# Mutating a minibinder against Butyrivibrio Ap4A hydrolase

The target was diadenosine tetraphosphate (Ap4A) hydrolase from Butyrivibrio.

Target sequence: MEKENMQQIYSVEADSYDCIGCAIAKGELTPPGGTIYESRNIVLAADPEVPIPGFLIITGRRHVNSFSMLYKEEWMEIGEVISKAERAIKNLGLAQEITLVQEERSKHFHIWIFPTKDWMIEKFGRGVSSLRDISRYAMENATGSDWEEVEEAVREIRAEFYKGNYEY

Starting binder sequence: GRRRFQAIFTGLSVRIYRVKKSKEGEKRFYVADLEFESDDIEEQIEEVKEYLKRNFGAVNPRFELLKVVPQ

Computed backbone of the complex, before any changes:
Amino acid sequence: MEKENMQQIYSVEADSYDCIGCAIAKGELTPPGGTIYESRNIVLAADPEVPIPGFLIITGRRHVNSFSMLYKEEWMEIGEVISKAERAIKNLGLAQEITLVQEERSKHFHIWIFPTKDWMIEKFGRGVSSLRDISRYAMENATGSDWEEVEEAVREIRAEFYKGNYEY
Amino acid sequence: GRRRFQAIFTGLSVRIYRVKKSKEGEKRFYVADLEFESDDIEEQIEEVKEYLKRNFGAVNPRFELLKVVPQ
């Protein structure tokens, strides 16, 4: 009768994975829209917390924290994947400008491939100094529509990523 | 670390927010809307638990009913 007119509001408390990077590498955590590219060395996928279409993360599979700890094979592949991801993002018109960020404050190596959009420049300014404010704004104003756009962007980038370059 | 959420179940759907504390108080960030085949709240909660684990890294999520209000 009236169940559909009542809201049951729950508080939910949980622990987190010991390492989010390892969880992604093991397939225990599923990024929005699924992965774009996977190899024995890395995973490329959308960021799970900030709903910006075209914002991608490269996660290393090994639990290391800095670029200098990567094997040559790993950083060479990362370079190739960054190049392909940037090209895909730009070809799709998702951004004209990319900012790459790597921080060692986490325990697991990953790289932000951040798509700077016109509205971000207008509202927050160009450059890496604005990324935190942009990310917070996107999170605070997120809707289901934003996440749908992220998942659509993932599908489009995946398709673009593999055009004429599929060799794995 | 710890993760906190709020889940609001209505009929065959749920709206989920991430909850973070700051010096200015708690802030709520939209996470997802999910739809269910069953109106059984216990089954719905189990589906949300698996969703949060797989999509947001929420290990061993524990649900506590806060209140029931009209929509």

Every structure and outcome here came from computer prediction, and none from an assay.

## F5H and D39E

Binder F5, in the first strand, hydrogen-bonded backbone to backbone with target V12 and rested against it. Binder D39, in a loop, only grazed target K3. With both replaced, predicted affinity decreased sharply.

The mutant could not be placed reliably on the target. Polar histidine may have been a poor neighbor for valine, although D39E could also have contributed.

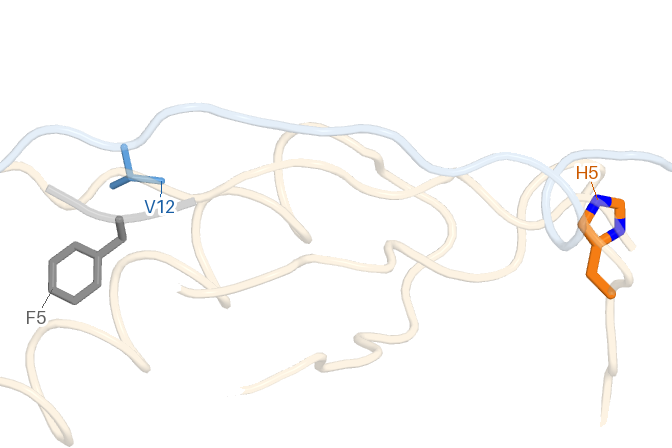
F5H overlaid on the parent's pose, with the old side chain in gray, the new one in orange and target V12 in blue. These views use one predicted model apiece and draw its polar contacts as dashes; the text follows the consensus of the predictions, so the two can differ.

## F5I and F29H

This mutant changed the same phenylalanine beside target V12, along with binder F29, which lay against target M139 and E140 from the third strand. Computed binding went up substantially, and this became the parent sequence.

Both new residues kept their predecessors' contacts, while binder K27 lost its salt bridge to target E140. Isoleucine is hydrophobic and favors strands, so it plausibly suited the site, but the contacts did not explain the gain or show which mutation caused it.

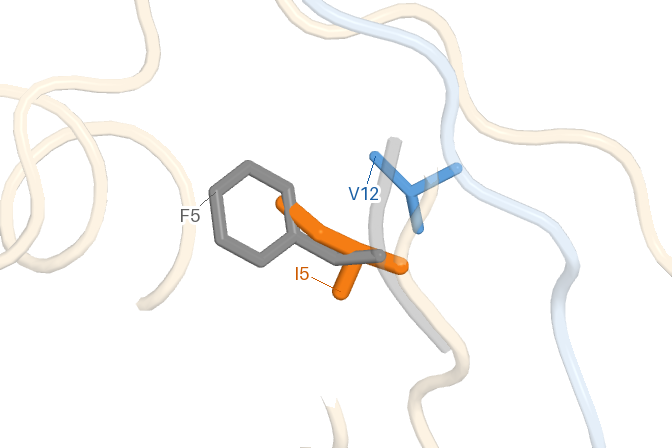
F5I next to target V12.

## G11L

Binder G11 sat in a loop, in marginal contact with target M6. Leucine made the design far less likely to bind, by the model.

No dependable complex emerged. Glycine allows backbone angles that other residues resist, so leucine may have strained the loop or simply lacked room.

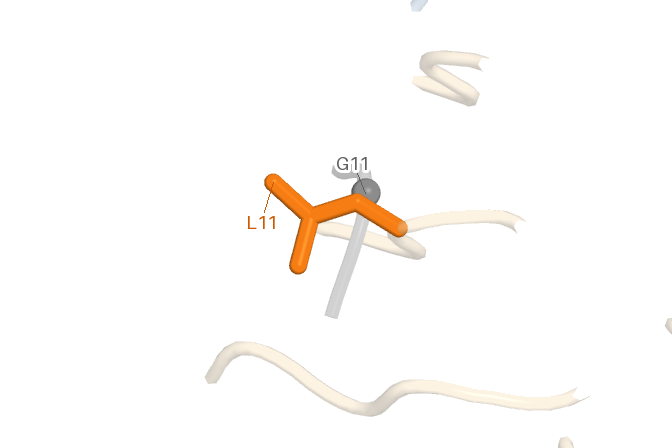
G11L superimposed on the parent's pose, with no target residue near enough to draw.

## F63L and Q71S

In the fourth strand, binder F63 lay against target Y10 and V12. The binder's terminal Q71 hydrogen-bonded to target N5 and touched both N5 and Q7. Shortening the two side chains brought a large decrease in predicted affinity.

The binding position became uncertain. Lost contact at either site could have been responsible, and neither mutation was tested alone.

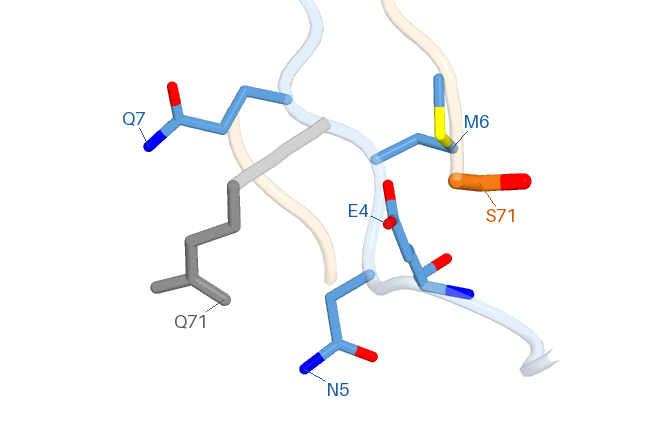
Q71S laid over the parent's pose, beside target E4, N5, M6 and Q7.

## R3M

Binder R3, early in the first strand, paired with the backbone of target A14 and formed a salt bridge with target E49. With methionine there, computed binding went down steeply.

M3 kept the backbone bond and nestled against target A14 and S16, but had no charge to offer E49. Binder R18 also lost its bridge to E49, and binder H29 and Y30 lost contact with target E140 and T143, respectively. New backbone bonds from binder F56 and G57 to target S16 and Y17 apparently could not make up for the missing charge pairing.

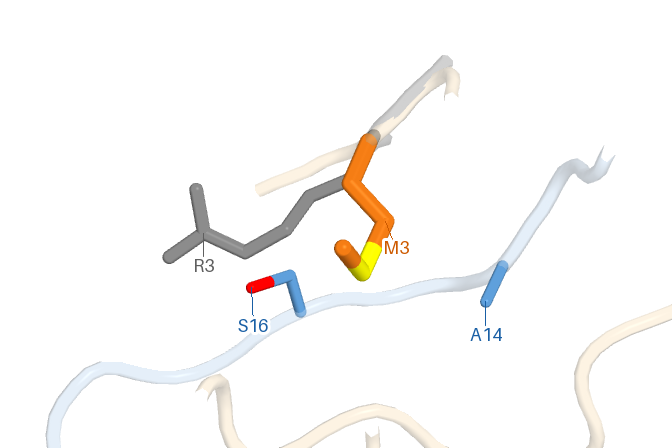
R3M near target A14 and S16, with the old binder overlaid on the new pose.

## R54K and K67A

Binder R54, in the helix, hydrogen-bonded to target T30. Binder K67, in the fourth strand, touched target I9 and paired with its backbone. Predicted affinity was essentially unchanged, so the parent sequence was kept.

K54 preserved the bonds to T30, packed against it and reached the backbone of target G27. A67 gave up the packing against I9 but retained the backbone bond, suggesting that the long side chain there was dispensable.

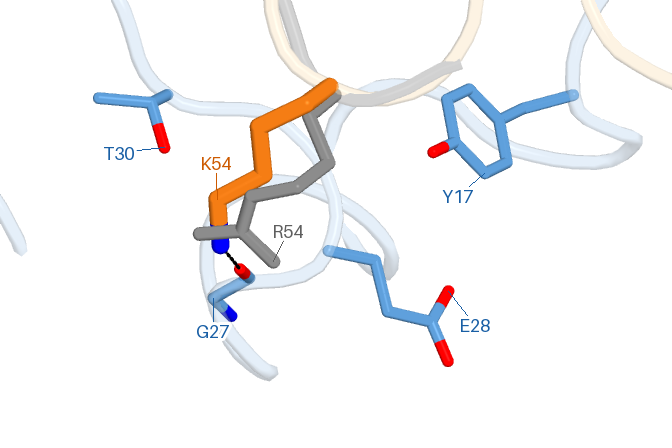
R54K among target Y17, G27, E28 and T30.

## R3E and A58F

Here binder R3, the salt-bridge partner of target E49, became glutamate. Binder A58, a loop residue skimming target A14 and D15, became phenylalanine. The model judged this mutant much less likely to bind.

E3 held the backbone bond to A14 and touched target S16, but the salt bridge was gone, and F58 made only glancing contact. Binder K53 and L66 also lost contacts with target Y17 and Y10, respectively. Together with R3M, this suggested that position 3 needed a positive charge, though A58F may have added to the cost.

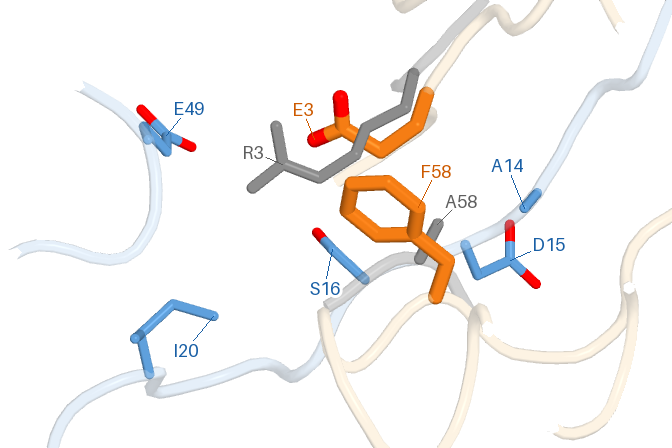
R3E and A58F with target A14, D15, S16, I20 and E49.

## P70K

Binder P70, at the end of the fourth strand, leaned on target M6. Swapping it for lysine left computed binding about level, and the mutation was not retained.

K70 still touched M6, although binder V68 no longer did. Lysine's hydrocarbon stem probably stood in for the proline ring.

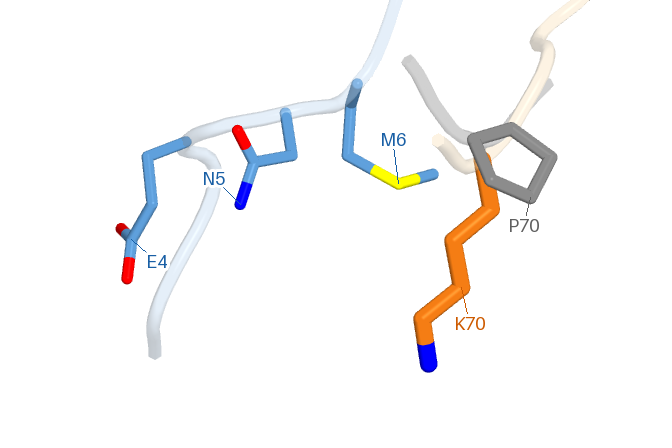
P70K alongside target E4, N5 and M6.

## H29F and V59H

Binder H29, against target M139 and E140, reverted to phenylalanine. Histidine replaced binder V59, a loop residue that bonded to the backbone of target D15 and contacted D15 and Y17. Predicted affinity decreased greatly.

F29 kept the same neighbors, and the bridge from binder K27 to target E140 returned. H59 retained the backbone bond and added a hydrogen bond to Y17, but stopped packing against D15. Compact valine may have fitted better, or the reversion may have undone an earlier gain. Either way, the added polar contacts were not enough.

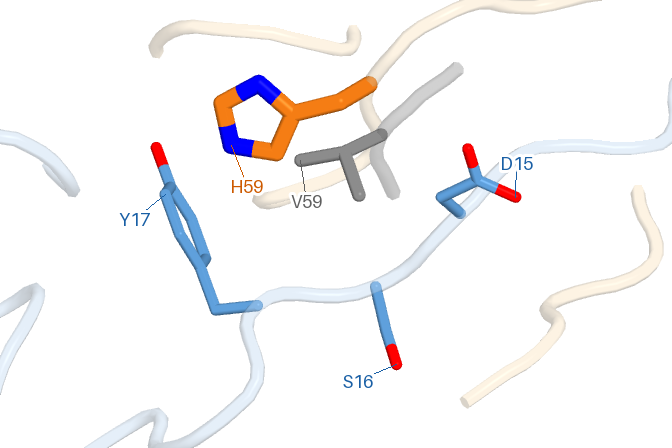
V59H beside target D15, S16 and Y17.

## F9V and G57A

Binder F9, in the first strand, paired with the backbone of target Q8 and lay against target Y10. Binder G57, in a loop, brushed target D15, S16, Y17 and L29. Computed binding went far down when both were mutated.

The prediction gave no trustworthy arrangement of the chains. Valine may have been too short to cover the tyrosine ring, or alanine may have distorted a turn that relied on glycine.

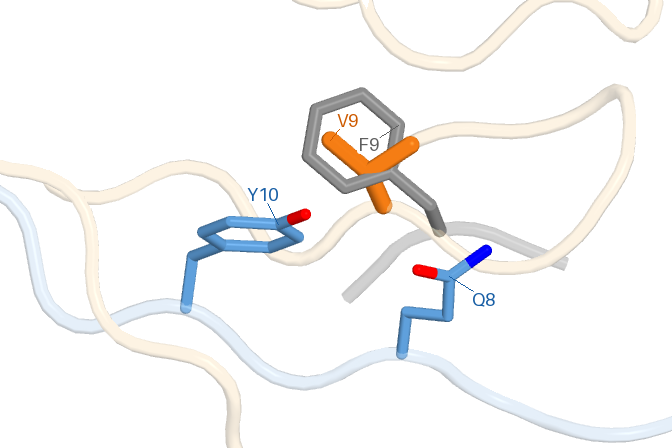
F9V placed on the parent's pose, with target Q8 and Y10.

## I8Q and L52I

From the first strand, binder I8 contacted target Q7 and I9, while binder L52 in the helix only just reached target V12. By the model, the double mutant was far less likely to bind.

Its placement was too uncertain to read contacts from. Glutamine may have weakened a hydrophobic contact with I9, and beta-branched isoleucine generally suits a helix less well than leucine.

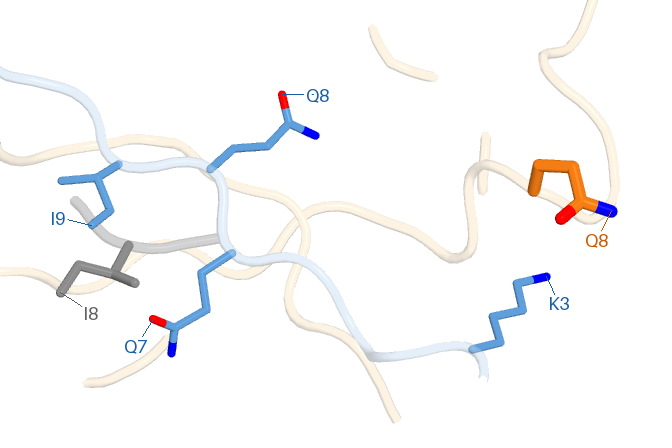
I8Q overlaid on the parent's pose, near target K3, Q7, Q8 and I9.

## L52F

Binder L52, with its faint contact to target V12, was now mutated alone. Predicted affinity decreased heavily.

Again there was no reliable complex. Such a light contact hardly explained the loss, but the larger ring may have disturbed how the helix packed against the strands.

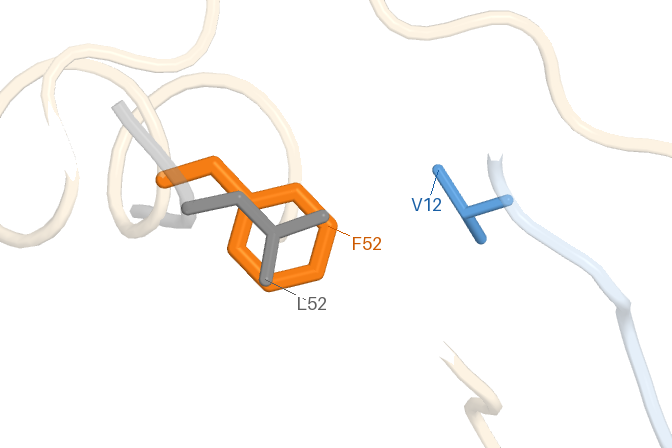
L52F and target V12.

## S22P and P61T

Both binder positions lay in loops: S22 had no consistent target contact, and P61 lightly touched target V12, E13 and A14. The result was a large drop in computed binding.

P22 still made no lasting contact, T61 settled against V12, and binder N60 gained a hydrogen bond to target D15. These contacts did not account for the drop. Adding one proline and removing another may have changed the loops' preferred shapes.

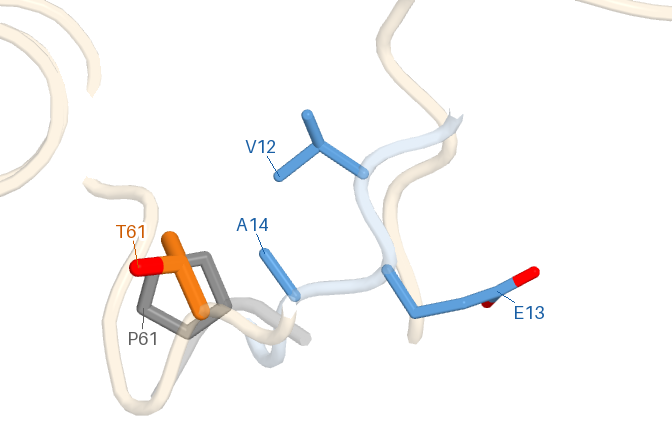
P61T with target V12, E13 and A14.

## F63Q

Binder F63, whose ring met target Y10 and V12, was changed to glutamine. Predicted affinity increased, and the mutant became the parent sequence.

Q63 contacted target E13 instead. Binder R2, A7 and F9 gained packing with target E13, Y10 and Q8, respectively, while some contacts disappeared, including the bridge from binder R18 to target E49. A flexible, polar side chain may have let the paired strands settle differently.

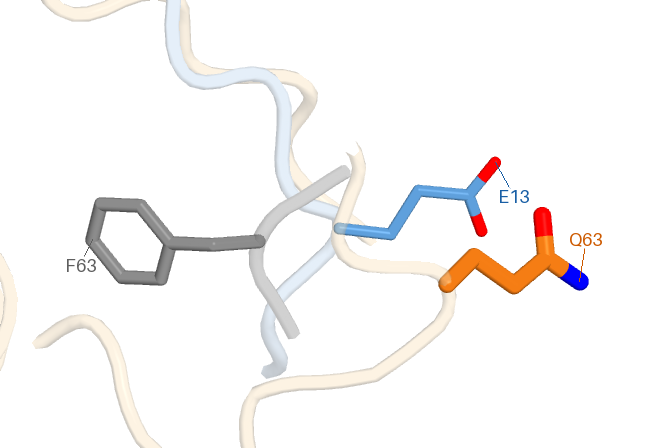
F63Q by target E13, with the old binder superimposed on the new pose.

## I5F and N55R

Binder I5, which paired with and leaned on target V12, reverted to phenylalanine. Arginine replaced binder N55, a helix residue that scarcely reached target L29 and T30. This mutant was more likely to bind, by the model, and both mutations were carried forward.

F5 kept the backbone bond to V12 but not the packing. R55 extended to target P32 and W147 and hydrogen-bonded to the backbone of target P48. Arginine's long, charged side chain suits aromatic rings and backbone carbonyls, making it a plausible contributor, but its effect was not separated from that of I5F.

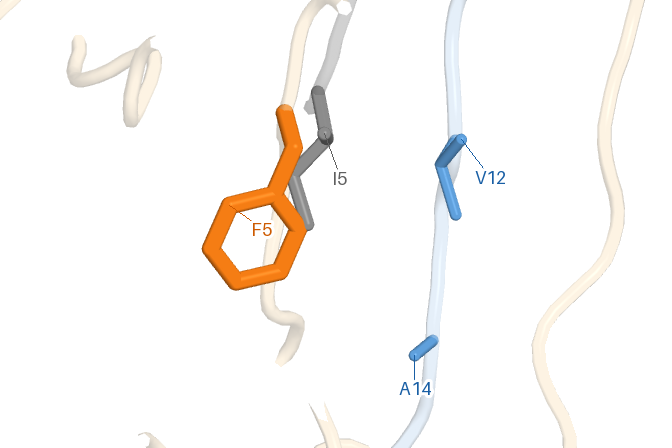
I5F near target V12 and A14.

## R62K and Q63F

In the fourth strand, binder R62 paired with the backbone of target E13, and binder Q63 now rested on target Y10. Mutating both made no appreciable difference to predicted affinity, and the parent sequence stayed.

K62 preserved the backbone bond, and F63 touched Y10 and V12. Target V12 also regained contact with binder F5 but lost it with binder L52. Glutamine's earlier advantage may therefore have depended on its neighbors, unless R62K offset its removal.

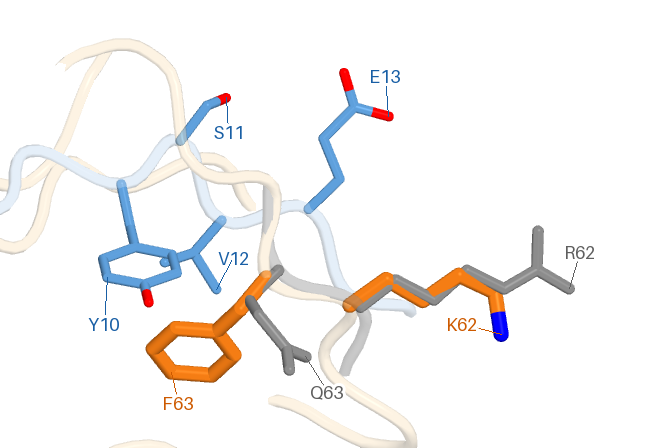
Q63F and R62K along target Y10, S11, V12 and E13.

## Y30L

Binder Y30, in the third strand, spread across target A142, T143, G144 and W147, with a backbone hydrogen bond to W147. Computed binding went down with leucine.

L30 kept that bond and the contacts with A142 and T143, but no longer packed against G144 or W147. The smaller side chain probably covered too little of this patch.

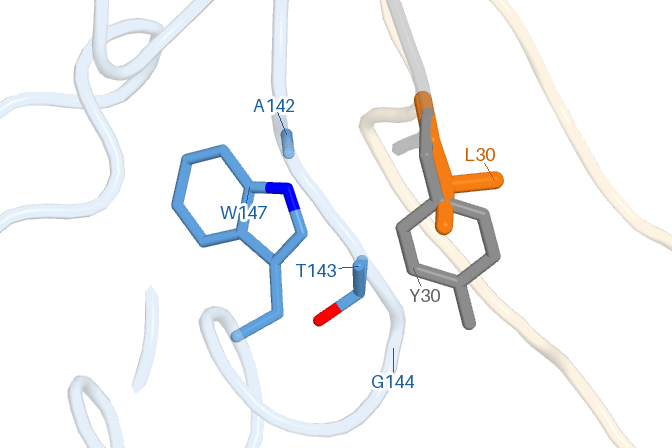
Y30L facing target A142, T143, G144 and W147.

## What the predictions favored

The best design came from the I5F and N55R mutant. It differed from the start by F29H, N55R and F63Q, and had a confidently modelled interface and much higher predicted affinity.

Final binder sequence: GRRRFQAIFTGLSVRIYRVKKSKEGEKRHYVADLEFESDDIEEQIEEVKEYLKRRFGAVNPRQELLKVVPQ

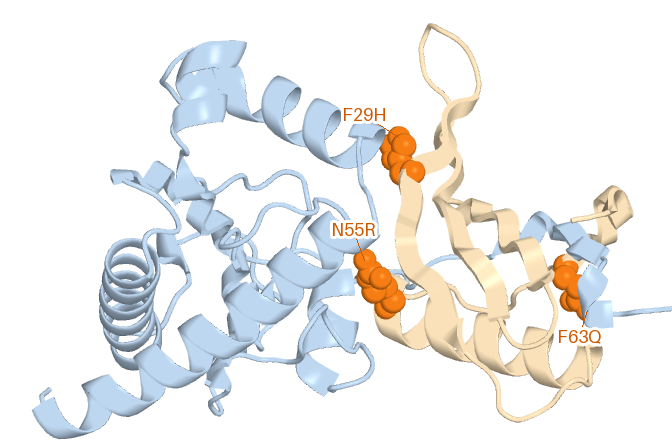
The final complex, with the target in pale blue, the binder in pale orange and side chains that differ from the start as orange spheres.

The predictions favored a binder whose first and fourth strands, with adjoining loops, paired backbone to backbone along target N5 to S16. Hydrophobic side chains accompanied that pairing in the best designs: isoleucine or phenylalanine at binder position 5, plus I8, F9 and V59, although all were tested only in double mutants. Binder position 63 accepted glutamine or phenylalanine, depending on context.

Around those strands, the predictions favored arginine at binder position 3 for target E49, and tyrosine at position 30 for the patch around target G144 and W147. Binder H29 and R55 each arrived in a pair that improved computed binding, with R55 reaching target P32, P48 and W147. Binder positions 54, 62, 67 and 70 tolerated the substitutions tried.

The clearest changes to avoid, by the model, were removing the binder's positive charge at position 3, putting bulkier residues at G11 or L52, and trading the Y30 ring for leucine.